Biochemist: A phenylalanine stands out at this site on the phage tail assembly protein from Sphingomonadaceae, met by two helices of an 88-residue minibinder.

The target, possibly one domain of the protein, is: MTDATVTLDEPIVRGEQKISTLGLRRPKSGELRGLSMIDLVQLKVDAVHELLPRITVPPLIMAEVHDLSPADMFKLSTEIAGFFLPKESAASPNA

The starting binder is: SEEEEEEELLTPEGRLRHLARLQYILAKVFQRLLDEGKISPSISAEEFIRRLKEAGIEEARRRGFRNIRGIDEQVEALYEIFKEVWLQ

The two are predicted to dock like this:
């Protein structure tokens, strides 16, 4: 279902629900429309903020994205940069 | 291979992928250095760049990634984010 998972230092609160683990999907090309690929690769805050609602599981709204702690936002942006890499075969991704 | 990494840089798509690989590695190292207290809000720009680059090169080597072309620009981009997000 998701291609990466991030455990949040500061869970997202939705009423009585807390979301402590957030899934990320590799974006499809349509989800990248209007975004600079180099900005995403370089972890630019505005680009990452625009992408996160489109690829998070459960989907975040912009208010929640805006309220992420610096550390949590950076963890998510790191995984986004990883999506520009090919999926590695089982042969030797970490050899 | 190092030769394959050099050939990747010949196309715009390959350059983007190369930079993404460097930034992914550097971001992981940055998170580790923050957790270990080796990068903090009081750090100078010079020391941030030095520590992140050195640890980034070491981590790249551990992962079998030998070509670090462009690492200075990627480290500087991370410092700008650090200033924007942690230092305000």
């Amino acid at each position: 279902m998701t291609d990466a998972t991030v455990t949040l230092d500061e869970p997202i609160v939705r009423g009585e629900q807390k979301i402590s683990t957030l899934g990320l999907r590799r974006p499809k090309s349509g989800e990248l429309r209007g975004l600079s690929m180099i900005d995403l690769v370089q972890l630019k805050v505005d680009a990452v903020h625009e992408l996160l609602p489109r690829i998070t599981v459960p989907p975040l709204i912009m208010a929640e994205v805006h309220d992420l702690s610096p550390a949590d936002m950076f963890k998510l942006s790191t995984e986004i940069a990883g999506f520009f890499l090919p999926k590695e075969s089982a042969a030797s991704p970490n050899a | 291979s190092e030769e394959e990494e050099e050939e990747e840089l010949l196309t715009p798509e390959g350059r983007l992928r190369h930079l993404a690989r460097l930034q992914y590695i550097l971001a992981k190292v940055f998170q580790r250095l923050l957790d270990e207290g080796k990068i903090s809000p009081s750090i100078s720009a010079e020391e941030f760049i030095r520590r992140l680059k050195e640890a980034g090169i070491e981590e790249a080597r551990r992962r079998g990634f030998r070509n670090i072309r462009g690492i200075d620009e990627q480290v500087e981009a991370l410092y700008e984010i650090f200033k924007e997000v942690w230092l305000q």

How do they fit together?

Structural biologist: Every structure and outcome here is a computed prediction, untested by experiment. Binder helices 2 and 4 converge on that ring, target Phe74. Helix 2 also covers the target's hydrophobic Met37, Ile38 and Val41, while helix 4 reaches its Gln42, Leu43, Val45 and Pro70.

Biochemist: What happens with the binder edits p.Arg21His, p.Tyr24Asp and p.Gln31Met?

Structural biologist: The variant is far less likely to bind, by the model, so the start remains the incumbent. The pose changes: position 21 leaves target Leu85, position 24 leaves target Thr78 and Gly82, barely reaching Lys44, and position 31 loses target Phe74 and a hydrogen bond to Thr78.

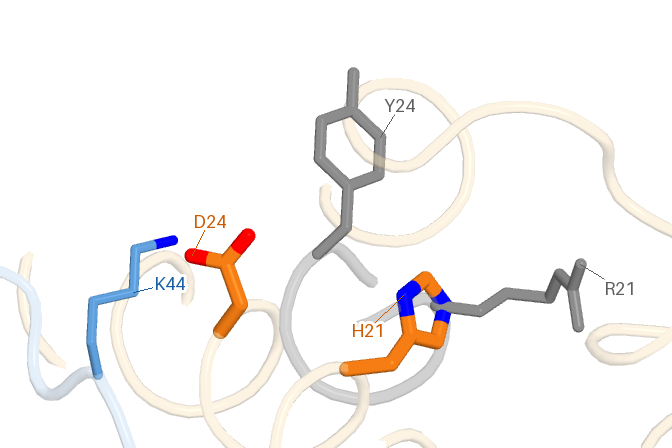
Edits p.Tyr24Asp and p.Arg21His, with the old binder laid onto the new pose, old side chains gray, new ones orange and target Lys44 blue. The close-ups each come from a single predicted structure, whose polar contacts are dashed; the text counts only contacts that most of the models share.

Biochemist: And p.Ala27Ile with p.Ile81Thr?

Structural biologist: Far superior by the score, this becomes the incumbent. Binder Ile27 adds target Leu43 and Ser77 to alanine's contacts. Binder Thr81 hydrogen-bonds to the backbone of target Leu43, where isoleucine only packed. A hydroxyl plausibly suits that exposed backbone, though either edit could drive the gain.

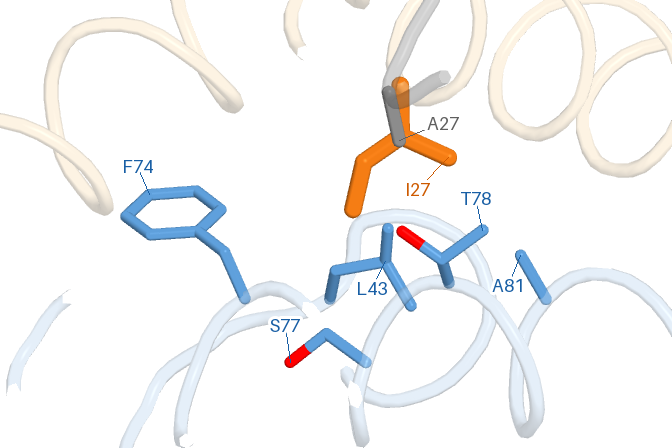
Edit p.Ala27Ile among target Leu43, Phe74, Ser77 and Thr78.

Biochemist: What about p.Leu19Met, p.Ile27Gly and p.Ala77Arg?

Structural biologist: The model makes binding more likely, and all three carry forward. Glycine surrenders isoleucine's packing, but binder Met19 settles against target Val41 and Gln42, where leucine had little contact. Binder Arg77 adds a hydrogen bond to target Gln42's backbone. These gains may outweigh both the lost packing and arginine's proximity to positive target Lys44.

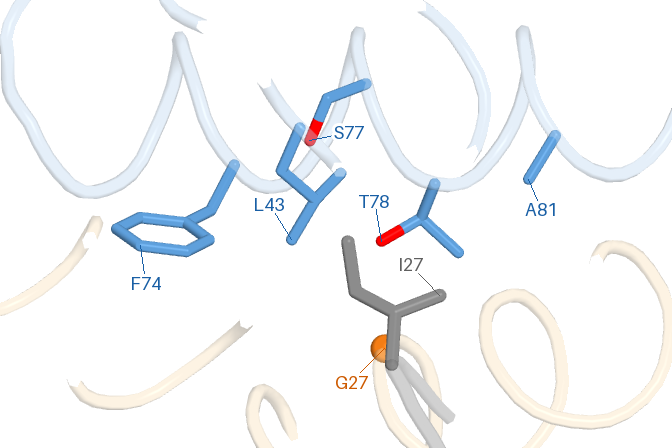
Edit p.Ile27Gly with target Leu43, Phe74 and Thr78.

Biochemist: How do p.Ala20Leu, p.Ile71Leu and p.Thr81Tyr fare?

Structural biologist: They are far inferior by the score, with no reliable pose. Larger side chains might crowd target Val41 at position 20 and Leu43 at position 81. Binder Ile71 has no stable contact to lose.

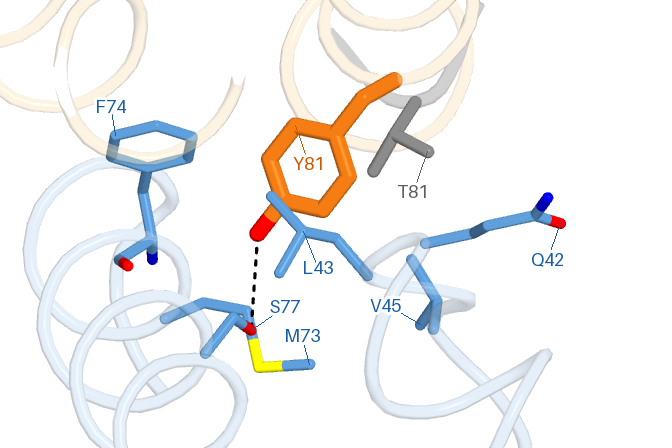
Edit p.Thr81Tyr with target Leu43, Val45 and Phe74.

Biochemist: And p.Ala20Gly with p.Val85Asp?

Structural biologist: Binding is much less likely by the model, which cannot place the binder confidently. Glycine may loosen the helix over target Val41, while aspartate puts charge where valine meets the target's nonpolar Met73 and Phe74.

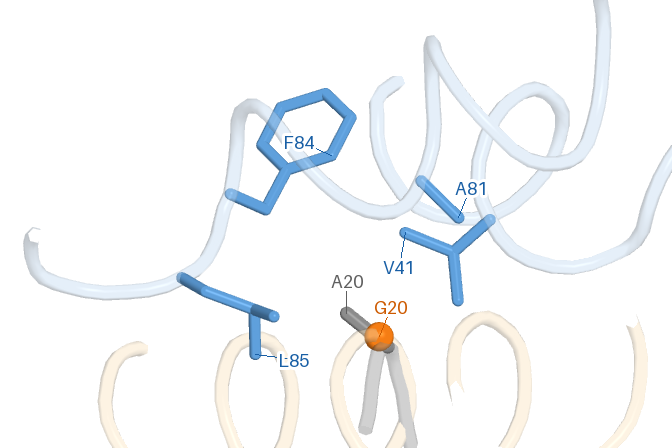
Edit p.Ala20Gly with target Val41, Phe84 and Leu85.

Biochemist: What of p.Leu16Met and p.Arg21Phe?

Structural biologist: By the score, the pair is far inferior. Binder Met16 keeps target Met37 and Ile38 but loses Val41, and the phenylalanine only grazes target Leu85, against which arginine rests. Shape may matter more than hydrophobicity alone.

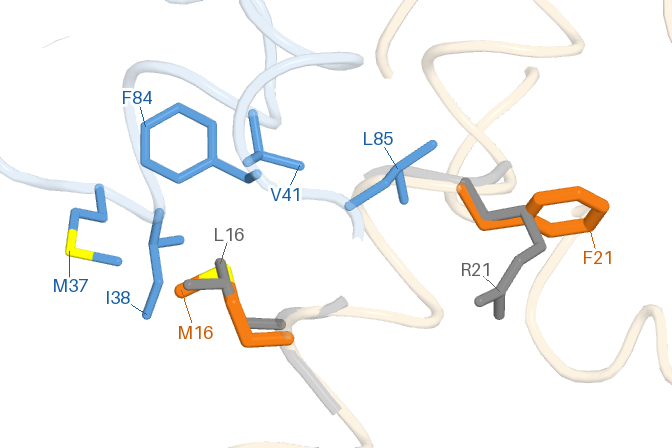
Edits p.Leu16Met and p.Arg21Phe with target Met37, Ile38, Val41 and Leu85.

Biochemist: How about p.Phe30Ile, p.Glu59Phe and p.Trp86Phe?

Structural biologist: That variant is far less likely to bind, by the model. Positions 30 and 86 still touch target Phe74, but 86 loses target Ala71, and binder Leu78 loses Phe74. Smaller side chains may enclose the ring less well. Position 59 makes no lasting contact either way.

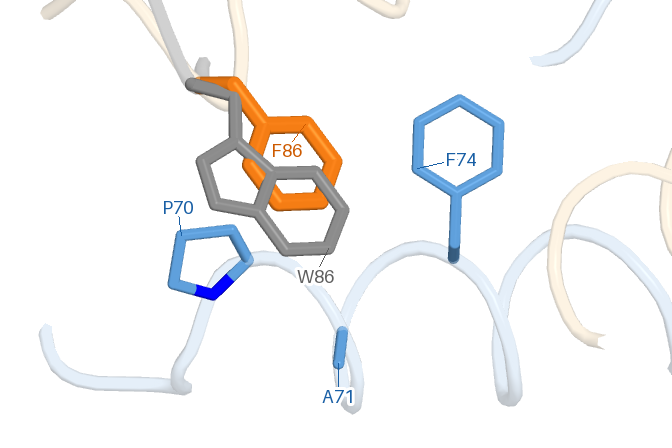
Edit p.Trp86Phe beside target Pro70, Ala71 and Phe74.

Biochemist: And p.Leu16Met, p.Gln31Arg and p.Arg77Met?

Structural biologist: Far inferior by the score, they leave no trustworthy pose to interpret. Methionine at 77 lacks arginine's hydrogen-bond donors, and arginine at 31 might repel target Lys75, which the glutamine touches.

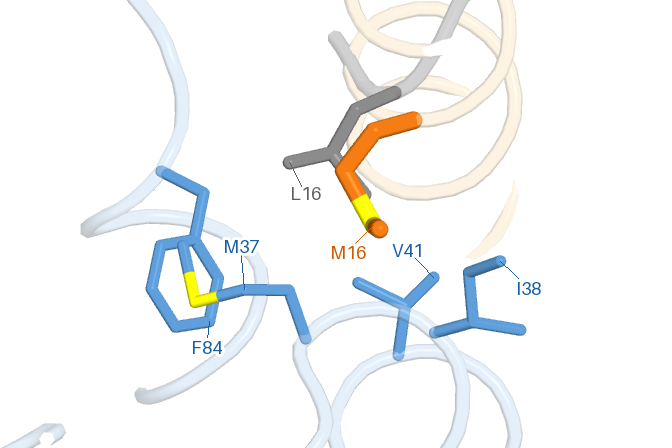
Edit p.Leu16Met with target Met37, Ile38 and Val41.

Biochemist: What comes of p.Gln23Ala, p.Gln31Leu and p.Val85Leu?

Structural biologist: This variant is superior by the score and becomes the incumbent. Binder Leu85 keeps target Met73 and trades Phe74 for Val45 and Pro70, perhaps filling that nonpolar patch better. Position 23 keeps target Val41 but releases Leu43, and 31 stays against target Lys75. Elsewhere, binder Ala20 gains target Phe84 and Leu85, and binder Gln74 hydrogen-bonds to target Val41's backbone. No edit earns sole credit.

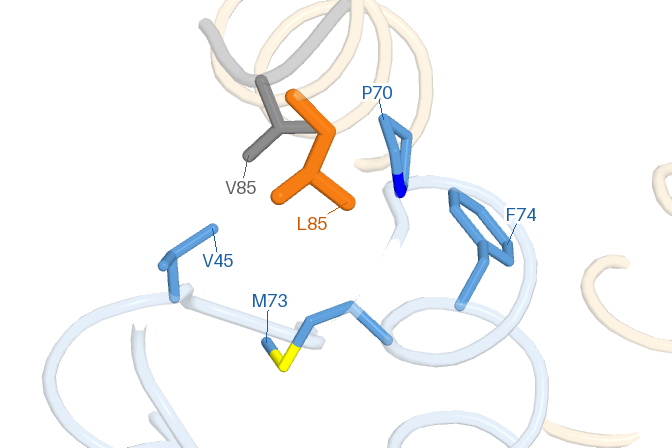
Edit p.Val85Leu among target Val45, Pro70 and Met73.

Biochemist: What about p.Glu4Leu, p.Arg17His and p.Leu85Phe?

Structural biologist: The model rates binding far less likely. Position 4 stays off the interface and 17 keeps target Pro86, but binder Phe85 loses target Met73. Backbone hydrogen bonds to target Val41 and Gln42 vanish, possibly because the ring displaces helix 4.

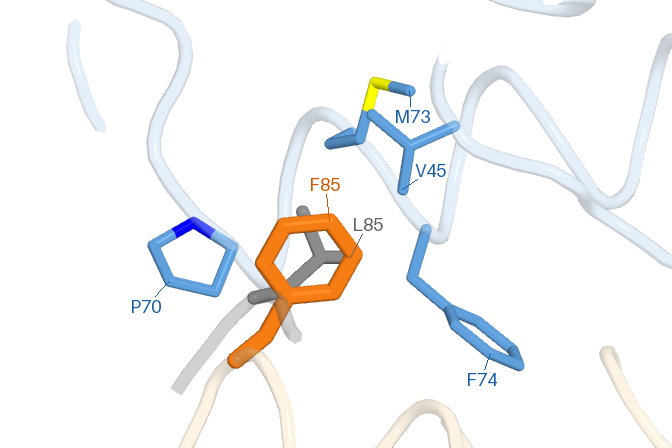
Edit p.Leu85Phe with target Val45, Pro70 and Met73.

Biochemist: And p.Leu16Gln with p.Arg21Ala?

Structural biologist: The score marks them as far inferior. Leucine's packing against target Met37, Ile38 and Val41 gives way to glancing contacts, suggesting a polar amide suits that patch poorly. Position 21 only brushes target Leu85, before and after.

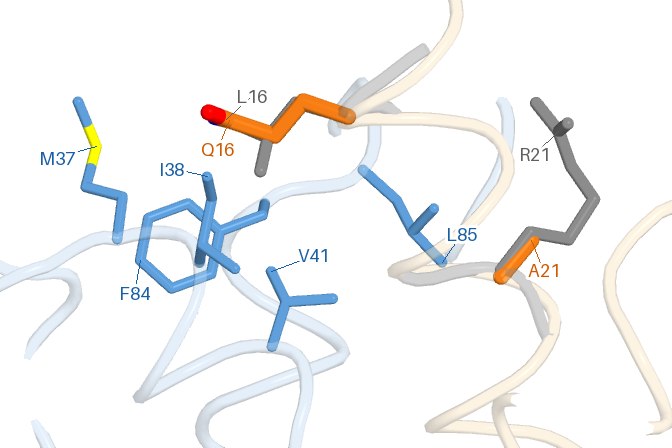
Edits p.Leu16Gln and p.Arg21Ala with target Met37, Phe84 and Leu85.

Biochemist: How do p.Leu31Lys and p.Arg63Trp compare?

Structural biologist: They make binding less likely, by the model. Binder Trp63 gains a contact with target Pro93, while binder Lys31, like leucine, lies against target Lys75. Repulsion is conceivable, but the contacts offer no clear explanation.

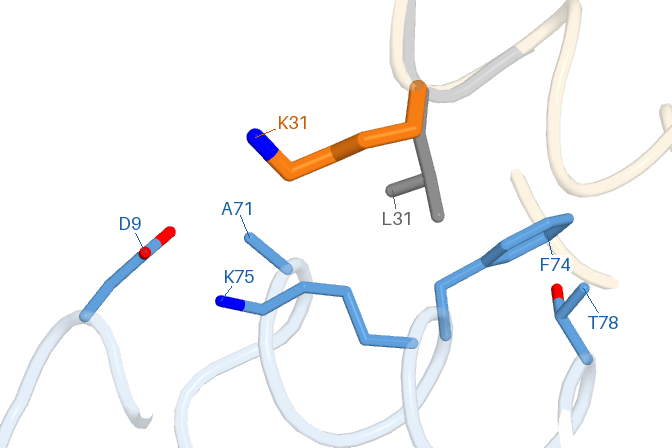
Edit p.Leu31Lys near target Phe74, Lys75 and Thr78.

Biochemist: What of p.Glu4Met and p.Phe30Tyr?

Structural biologist: The variant is inferior by the score. Position 4 remains uninvolved, and binder Tyr30 retains target Phe74. Binder Phe82 gains that ring, while binder Trp86 loses target Ala71. The added hydroxyl may disturb this nonpolar cluster.

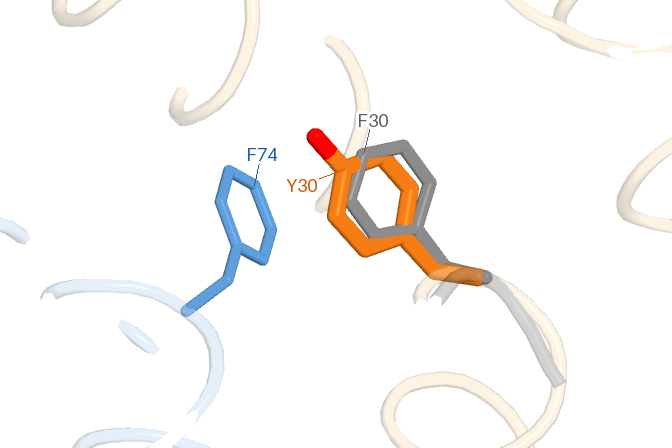
Edit p.Phe30Tyr beside target Phe74.

Biochemist: And p.Tyr24His, p.Leu31Ala and p.Arg77Gln?

Structural biologist: By the model, this one is less likely to bind. Histidine preserves contact with target Thr78 and Gly82, but alanine leaves target Lys75, and glutamine loses target Lys44 and the bond to Gln42's backbone. Shorter reach could explain both.

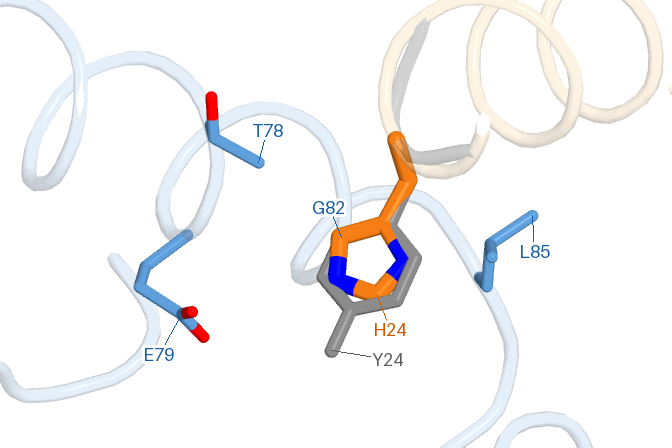
Edit p.Tyr24His with target Thr78, Glu79 and Gly82.

Biochemist: How about p.Met19Phe with p.Phe82Ala?

Structural biologist: That pair scores as inferior to the incumbent. Binder Phe19 loses target Gln42 and only skims Val41, perhaps lacking methionine's flexibility. Binder Ala82 makes firmer contact with target Phe74, but binder Trp86 loses both that ring and target Ala71.

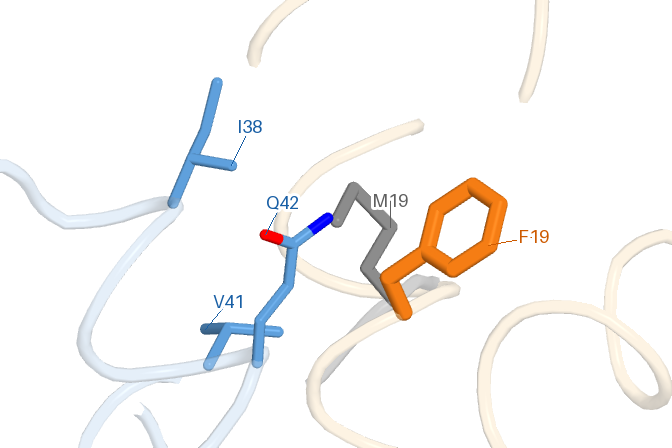
Edit p.Met19Phe with target Ile38, Val41 and Gln42.

Biochemist: What happens with p.Arg21Lys, p.Leu78Val and p.Leu85Glu?

Structural biologist: Modelled binding becomes far less likely. Lysine improves contact with target Leu85, but valine loses target Leu43, and glutamate loses target Val45 and Met73. The backbone bonds to target Val41 and Gln42 also go. As with aspartate, charge at binder position 85 seems poorly suited.

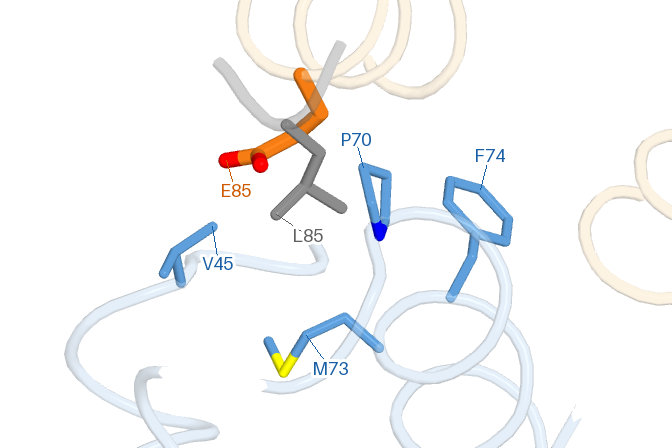
Edit p.Leu85Glu with target Val45, Pro70 and Met73.

Biochemist: Which design is best overall?

Structural biologist: The incumbent carrying p.Leu19Met, p.Gln23Ala, p.Ala27Gly, p.Gln31Leu, p.Ala77Arg, p.Ile81Thr and p.Val85Leu. It is far superior to the start by the score, with a confidently predicted interface.

Its sequence is: SEEEEEEELLTPEGRLRHMARLAYILGKVFLRLLDEGKISPSISAEEFIRRLKEAGIEEARRRGFRNIRGIDEQVERLYETFKELWLQ

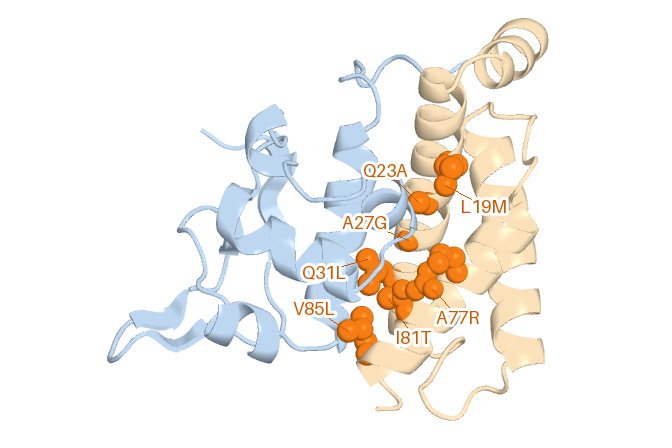
The whole final complex, target pale blue and binder pale orange, with side chains that differ from the start as orange spheres.

Biochemist: So what does this target want from a binder?

Structural biologist: The predictions favor fitted nonpolar packing alongside hydrogen bonds to the target's backbone, although grouped edits make each preference an inference. On binder helix 2, that means Leu16, flexible Met19 and small Ala20 and Ala23 around target Val41, with binder Tyr24 over target Thr78, binder Lys28 paired with target Glu79, and binder Leu31 against target Lys75.

Around target Phe74, they favor the binder's hydrophobic Phe30, Leu78 and Trp86, with binder Leu85 nearby against target Val45, Pro70 and Met73. The binder's polar Gln74, Arg77 and Thr81 supply hydrogen bonds to the backbone of target Val41, Gln42 and Leu43, respectively. The predictions disfavor variants that put acidic or aromatic side chains at binder position 85, add bulk at 20 and 81, put positive charge at 31, or replace binder Leu16, Phe30 or Trp86.